Mutations in a minibinder against a BrnT family toxin

A tyrosine on a strand of the target, a bacterial BrnT family toxin, was the landmark of this site, which also included a pair of helical phenylalanines and loops rich in acidic residues. Facing it was a helical minibinder of 89 residues. All structures were modeled, and every effect on binding is an estimate that has not been tested by experiment.

Target sequence: MDVLFLYRDQTFIWDGLKAVENRAKHGIRFETACEAFFDDYSMYVDATVDDERRTAVIGLSKSKKLLYVVHVERDEDQVRIVSARLATKQETKAYEDG

Starting binder sequence: MTELEKLQAKAVEKVMEIFRRRLGEEGSQVLARAYFHIREHFKKVRGKGYTREEIVEELLSLIKKKFSPAMSSPEKFEEAIEELRRVLQ

Modelled complex:
């Protein structure tokens, strides 16, 4: 079941079960993941898996955790969050060098 | 409509047109994310006394920093940025 979440005038959408699974697996709530999109220094990278085109944003949460947030575009200015985790060491280096 | 609002509207229109045309499907998938960052940029510069040139150059720099790592062709992306610069000035 889809959850709609409005954060700073941007609509985010996600599957409620995926959010529960993601929190259990990675310890990151999708509400926290939305914060990464508002990091002035955030960056986007390709996160395509097989034939399913996906993008990830690497950005800081308000609590200064660097997140890797997989998402897809939706019609009408919506961002669908697919997964969220802490950035790896390599991803952190890319963010810092960017 | 203020001059800043006119520039914002033009930026949204031209990013959508140019990215779709020059970058194809990849550009189309970026469009909603670019729209978001354009909107946030114009909120930040509103009322700050920046010139048009300063607003445009900072916007282009922001778009390059955020989206260049996701692009398969740096050359096509730079061409899109240069066309955007020309039309917004």
């Amino acid at each position: 079941m889809d959850v709609l979440f409005l954060y700073r005038d941007q609509t985010f959408i996600w599957d409620g079960l995926k959010a529960v699974e993601n929190r259990a697996k990675h310890g990151i709530r999708f509400e926290t993941a939305c914060e990464a999109f508002f990091d002035d220094y955030s960056m986007y990278v390709d996160a395509t898996v097989d034939d399913e085109r996906r993008t990830a944003v690497i950005g800081l949460s308000k609590s200064k955790k660097l997140l890797y947030v997989v998402h897809v575009e939706r019609d009408e200015d919506q961002v669908r969050i697919v997964s969220a985790r802490l950035a790896t060491k390599q991803e952190t280096k890319a963010y810092e060098d960017g | 409509m203020t001059e800043l609002e006119k520039l914002q509207a033009k930026a949204v229109e031209k990013v959508m047109e140019i990215f779709r045309r020059r970058l194809g499907e990849e550009g189309s998938q970026v469009l909603a994310r670019a729209y978001f960052h354009i909107r946030e940029h114009f909120k930040k510069v509103r009322g700050k006394g920046y010139t048009r040139e300063e607003i445009v150059e900072e916007l282009l720099s922001l778009i390059k920093k955020k989206f260049s790592p996701a692009m398969s062709s740096p050359e096509k992306f730079e061409e899109a940025i240069e066309e955007l610069r020309r039309v917004l000035q």

At the start, the binder's second helix lay across the site, setting Phe36 against the target's Phe37 and Phe38 and pairing basic side chains with the target's Asp9, Asp40, Glu73 and Asp77. Binder Arg33 and His37 on that helix, together with Lys66 and Phe67 on the third, gathered around the target's tyrosine, Tyr44. Each mutant was made from the running best and compared with it, beginning with this design.

For the binder carrying H37I, predicted association with the target was disfavored relative to the starting design. Binder His37 had rested against target Tyr44 and hydrogen bonded to it. Isoleucine has neither a flat ring nor a polar side-chain atom, which may explain the loss, but the mutant could not be placed reliably enough to read its contacts.

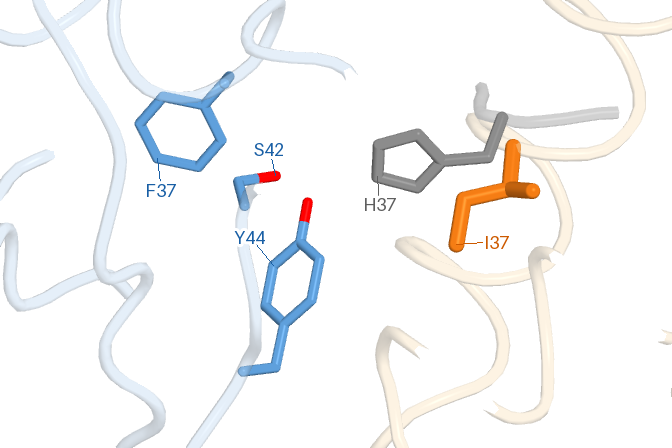
H37I beside target Phe37, Ser42 and Tyr44, with the old side chain in gray, the new one in orange and the target's residues in blue. In every panel, a dashed line is a polar contact in that particular model; the discussion ignores those that don't recur across predictions.

K66L was evaluated, and the predicted verdict was a loss. From the third helix, binder Lys66 had lain along target Tyr44 and hydrogen bonded to the target's backbone at Asp39, Asp40 and Ser42, as well as to the Ser42 side chain. Leucine has no ammonium group to offer those oxygens, and the model gave no trustworthy arrangement for this complex.

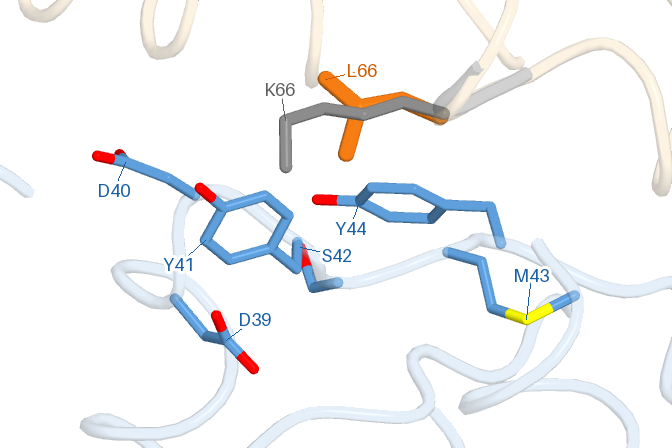
K66L next to the target stretch from Asp39 to Tyr44.

With F36L in the binder, the computed binding verdict was greatly improved. The phenylalanine had touched target Gln10, Phe37 and Phe38, and leucine kept Gln10 and Phe38 while letting go of Phe37. Elsewhere, binder Arg33 gained a hydrogen bond to target Thr55, and binder Glu40 a salt bridge to target Arg8. The smaller hydrophobic side chain may have let the second helix settle into a better position. This mutant became the running best.

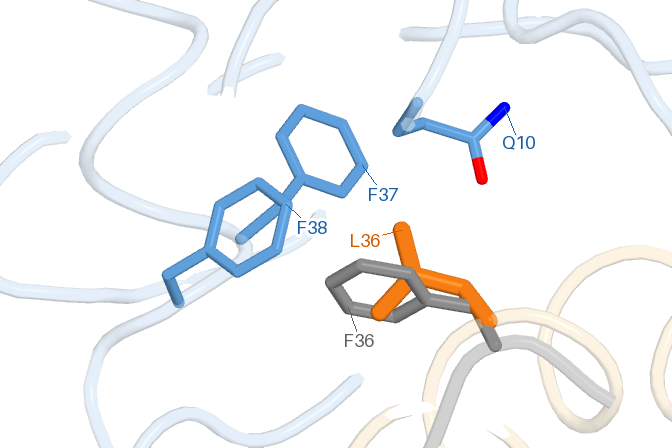
F36L among target Gln10, Phe37 and Phe38.

With E40H present, the binder's hold on the target was expected to loosen sharply. Binder Glu40, a helical turn beyond Leu36, had paired with target Arg8 while leaning on target Phe38. Histidine is mostly neutral and would be a poor substitute for a carboxylate beside arginine, although the mutant's placement was too uncertain to confirm this.

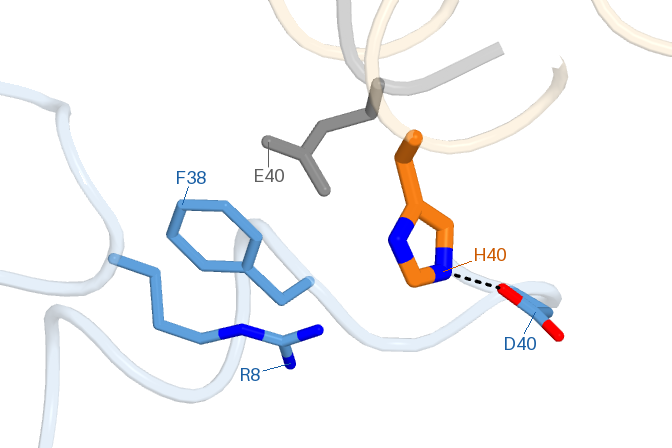
E40H with target Arg8, Phe38 and Asp40.

The E40F variant was predicted to be a far worse binder than the running best. A phenyl ring might in principle suit target Phe38, but it could not replace the glutamate's charge pairing with target Arg8. Again no dependable bound structure emerged, and the binder kept Glu40.

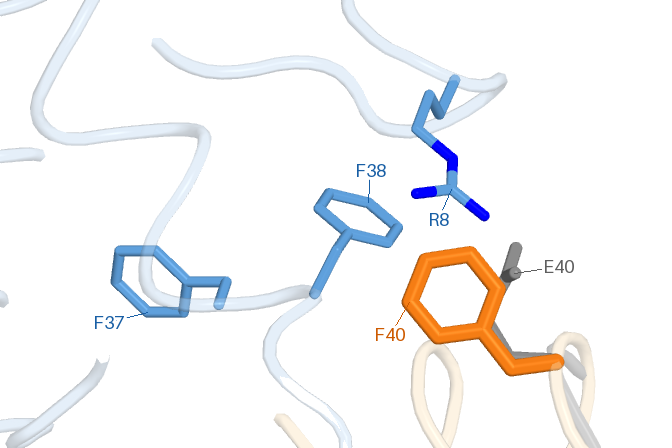
E40F laid onto the earlier design's pose, with target Arg8, Phe37 and Phe38.

For the binder carrying K66R, modeled association was less favorable than for the running best. Arginine kept the contacts with target Tyr44 and the hydrogen bonds to the backbone of target Asp40 and Ser42, but lost those to the Asp39 backbone and the Ser42 side chain. A salt bridge gained between binder Arg33 and target Glu73 did not compensate. Positive charge alone seemed insufficient, perhaps because the broad guanidinium group fitted this loop less well than lysine's compact tip.

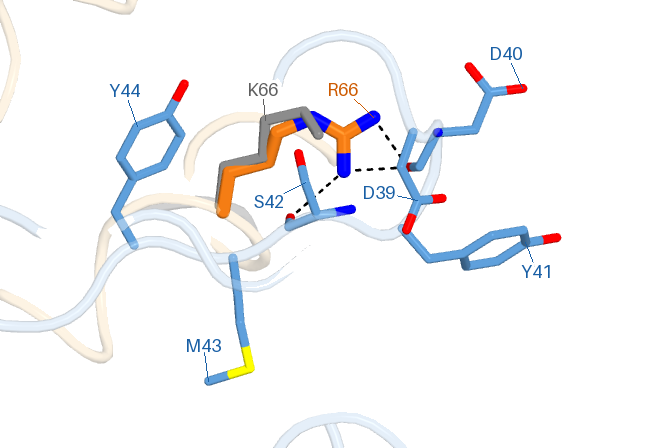
K66R alongside target residues Asp39 through Tyr44.

A32Y was assessed and came out as a predicted loss. Binder Ala32, on the second helix, had sat against target Glu73, and tyrosine extended that contact to target Asp75 and Glu76. However, binder Leu36 and Arg39 both lost their contacts with target Gln10, and binder Pro69 came away from target Met43. The bulky ring probably gained local contact by displacing other parts of the interface.

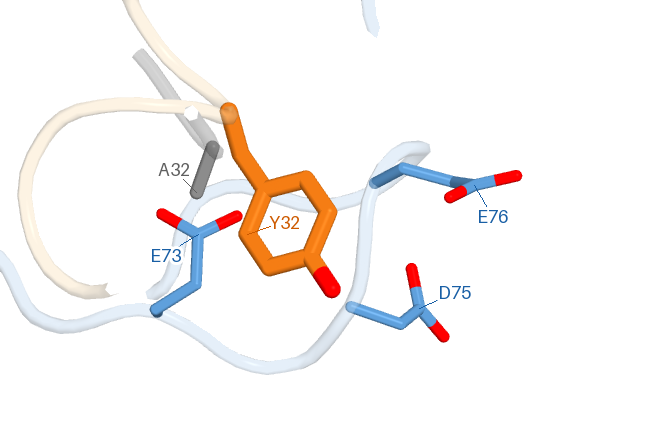
A32Y facing target Glu73, Asp75 and Glu76.

The computed binding verdict for K66L, now in the binder containing Leu36, was much worsened. The lysine's hydrogen bonds to the target loop from Asp39 to Ser42 were again impossible for the new side chain, and the complex could not be modeled with confidence. The improvement on the second helix had evidently not made this lysine dispensable.

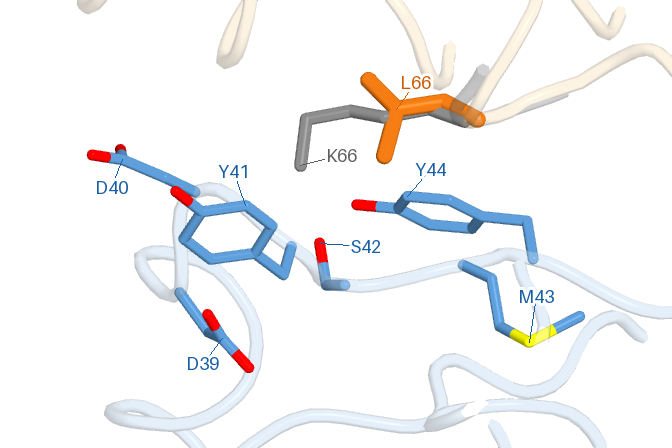
K66L in the Leu36 binder, with target Asp39 through Tyr44.

Once A70G was present, the binder's grip was predicted to loosen. Binder Ala70, in the loop after the third helix, had nestled against target Tyr44 and Val45 and shared a backbone hydrogen bond with Tyr44. Glycine only grazed that tyrosine, while binder Tyr35 picked up contact with target Glu76. Removing the methyl group likely cost nonpolar contact and may have made the loop more flexible.

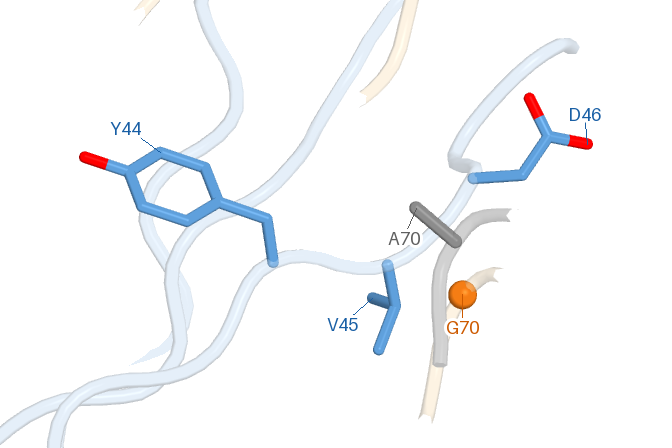
A70G near target Tyr44, Val45 and Asp46.

The K66A variant was computed to bind the target far more poorly than the running best. Alanine is too short to reach the target loop as binder Lys66 had, and its side chain cannot donate hydrogen bonds. As with leucine, no reliable placement was found, suggesting that the trouble lay in losing the lysine more than in leucine's shape.

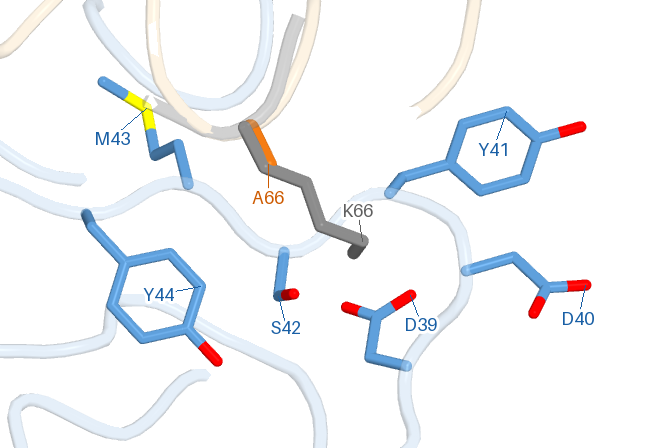
K66A opposite the target segment from Asp39 to Tyr44.

For the binder carrying Y35K, predicted association was strongly favored over the running best. Binder Tyr35, on the second helix, had only brushed target Glu76 and Asp77. Lysine formed a salt bridge with Asp77 and a hydrogen bond to the Glu76 backbone, so a flexible cation appeared to suit this acidic turn. Binder Arg20 also paired with target Glu76, and the backbone of binder Leu31 and Ala32 hydrogen bonded to target Glu73, although the bond from binder Arg33 to target Thr55 disappeared. Y35K was carried forward with F36L.

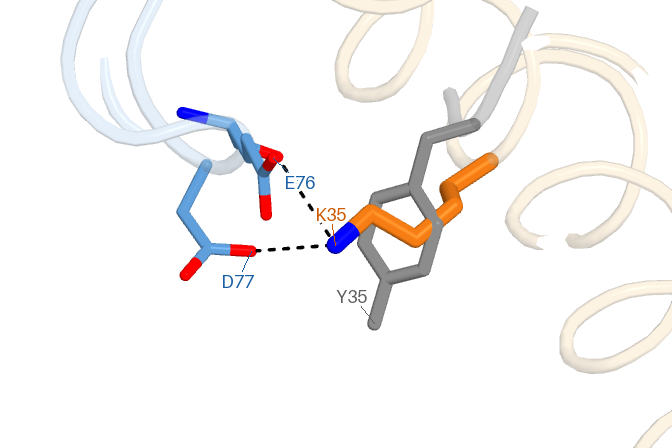
Y35K beside target Glu76 and Asp77.

E40F was evaluated on this new running best, and the predicted verdict was a heavy loss. This time the contacts could be read: the ring lay against target Arg8 and Phe38, but the salt bridge to Arg8 was gone. Binder Leu36 and Arg39 also lost their contacts with target Gln10, and binder Lys43 its pairing with target Asp9. Added contact with target Arg53 and Glu76 apparently could not repay the damage to this polar cluster.

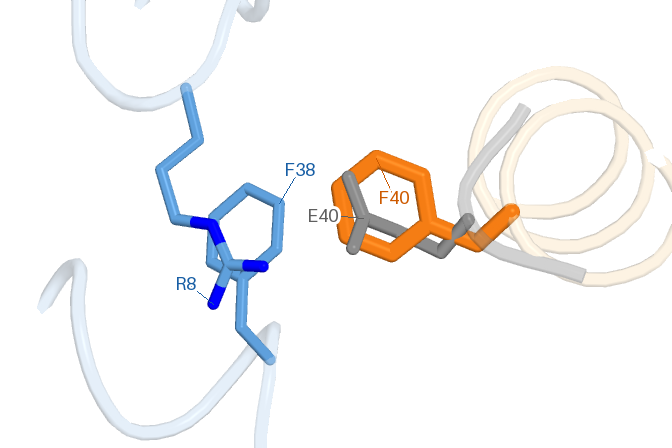
E40F against target Arg8 and Phe38.

For L36F, which restored the binder's starting residue, the modeled binding verdict was worsened. Leucine had touched target Gln10 and Phe38, whereas phenylalanine reached only Phe38. Binder Gln29 gained hydrogen bonds to target Asp46, Thr55 and the Arg54 backbone, but the losses included the salt bridge from binder Arg20 to target Glu76. Leucine was thus preferred in both backgrounds, plausibly because the larger ring changed how the helix was seated.

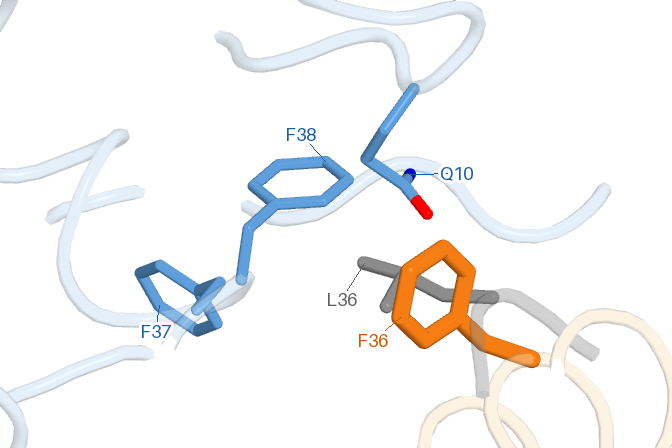
L36F with target Gln10, Phe37 and Phe38.

With K66L added to the binder bearing Lys35 and Leu36, the hold on the target was expected to slacken greatly. Here the leucine could be placed, and it preserved both the side-chain contact and the backbone hydrogen bond with target Tyr44. Missing were the lysine's bonds to target Asp39, Asp40 and Ser42, which pointed to the ammonium group as the part that mattered.

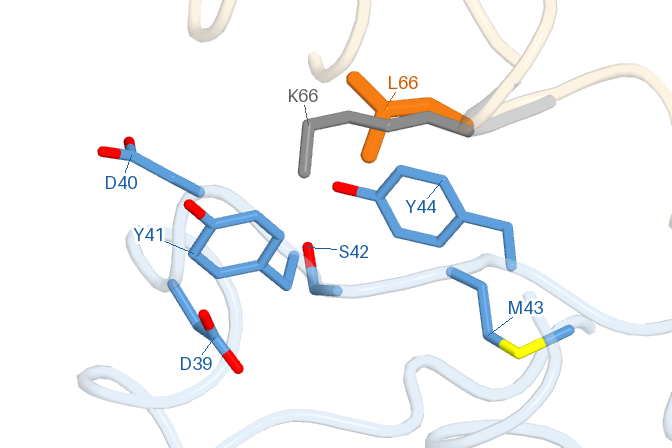
K66L in the Lys35 and Leu36 binder, with target Asp39 through Tyr44.

The K66M variant was a far worse binder than the running best in the predictions. Methionine, unbranched like lysine, lay against target Asp40 and Tyr44 and kept the backbone bond to Tyr44, but made none of the lysine's hydrogen bonds to the loop. A similar shape without the charged donor seemed to be of little use.

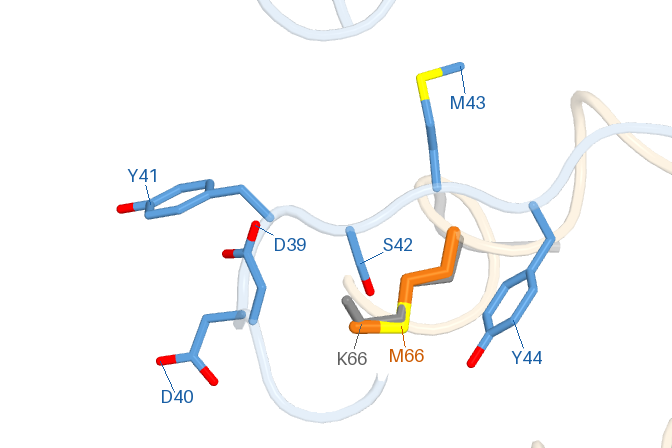
K66M along target residues Asp39 to Tyr44.

For the binder carrying R20Y, computed association was disfavored relative to the running best. Binder Arg20 had reached from the first helix to form a salt bridge with target Glu76, while tyrosine found no lasting partner. The backbone of binder Leu31 and Ala32 also lost its hydrogen bonds to target Glu73, and Ala32 parted from target Asp77. The arginine may have helped keep this acidic region against the second helix.

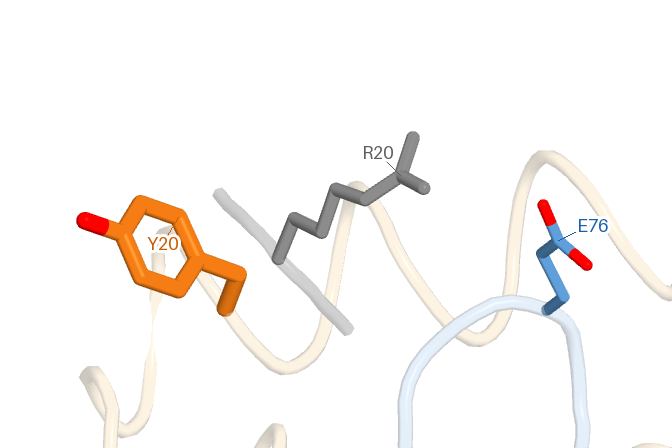
R20Y and target Glu76.

A70P was assessed, with a loss as the predicted verdict. Proline made only glancing contact with target Tyr44, where the alanine had rested on both Tyr44 and Val45. The backbone hydrogen bonds from binder positions 70 and 66 to Tyr44 vanished too. Proline lacks an amide hydrogen and restricts the backbone, so it may have held the loop away from the target strand without supplying any contact in return.

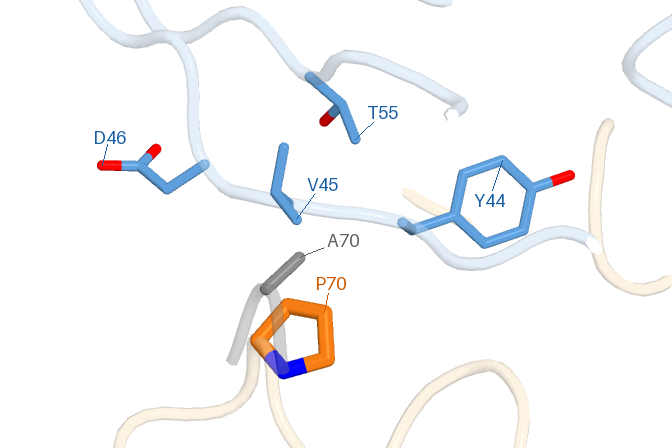
A70P near target Tyr44, Val45, Asp46 and Thr55.

With V30Y in the binder, predicted binding worsened. Binder Val30, early in the second helix, had scarcely reached target Glu73. Tyrosine settled against target Thr55, while binder Arg33 lost its own contact with that threonine. Binder Ala32 and Arg39 gained contacts with target Glu76 and Asp9, respectively, so the contacts did not clearly explain the result.

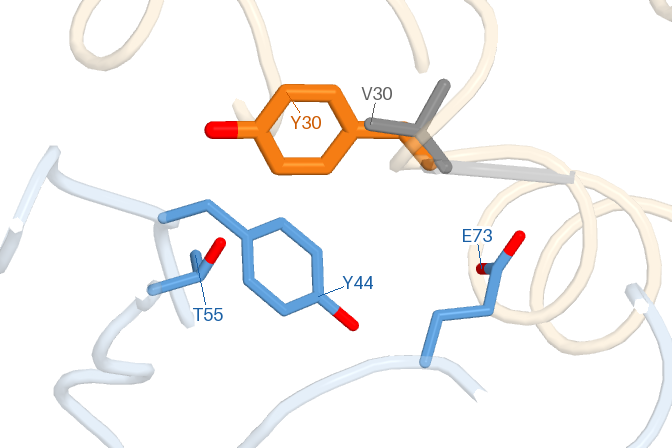
V30Y among target Tyr44, Thr55 and Glu73.

Provided A70V was present, the binder's hold on the target was expected to tighten. Valine kept the alanine's contacts with target Tyr44 and Val45, presumably covering them with more nonpolar surface. Binder Ser28 gained a hydrogen bond to target Glu76, and binder Arg39 came against target Asp9. The gain came despite the loss of the backbone bonds from binder positions 66 and 70 to target Tyr44, and of the bond from Lys66 to target Asp39. Side-chain contact, more than backbone bonding, therefore seemed to separate valine from glycine and proline. This mutant became the running best.

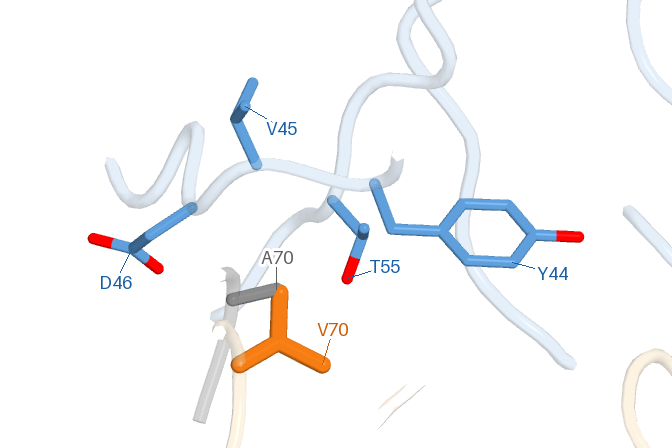
A70V with target Tyr44, Val45, Asp46 and Thr55.

The best design overall combined Y35K, F36L and A70V. It was predicted to bind far better than the starting design, and its interface was modeled with confidence.

Final binder sequence: MTELEKLQAKAVEKVMEIFRRRLGEEGSQVLARAKLHIREHFKKVRGKGYTREEIVEELLSLIKKKFSPVMSSPEKFEEAIEELRRVLQ

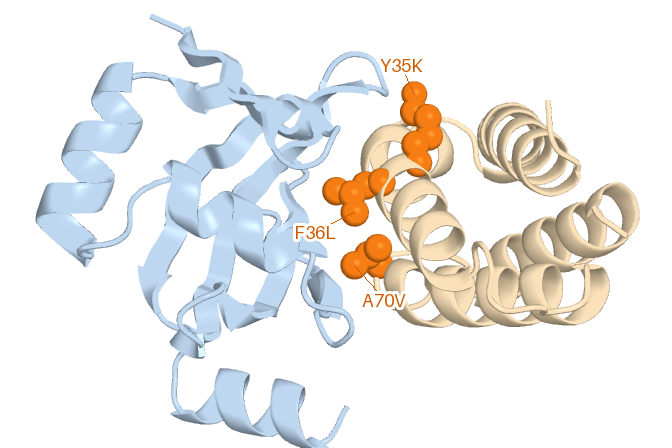
The whole final complex, with the target in pale blue, the binder in pale orange and the side chains that differ from the start as orange spheres.

Against this target, the predictions favored a binder that surrounds Tyr44 and supplies hydrogen bonds to the loop just before it. That meant lysine at binder position 66, where arginine fell short and leucine, methionine and alanine were generally very costly. It also meant histidine over isoleucine at binder position 37, and a compact hydrophobic side chain at position 70, with valine ahead of alanine and both preferable to glycine or proline. Beside target Phe38, leucine at binder position 36 was favored over phenylalanine.

Around these contacts, the predictions favored complementary charges: binder Glu40 for target Arg8, and binder Lys35 and Arg20 for target Asp77 and Glu76. Binder Arg33, Lys43 and Lys44 also paired with acidic target residues, though they were never varied. The changes to avoid were removing the tested charges and introducing rings at binder positions 20, 30, 32, 36 or 40, where predicted binding fell even when the new side chain made contacts of its own.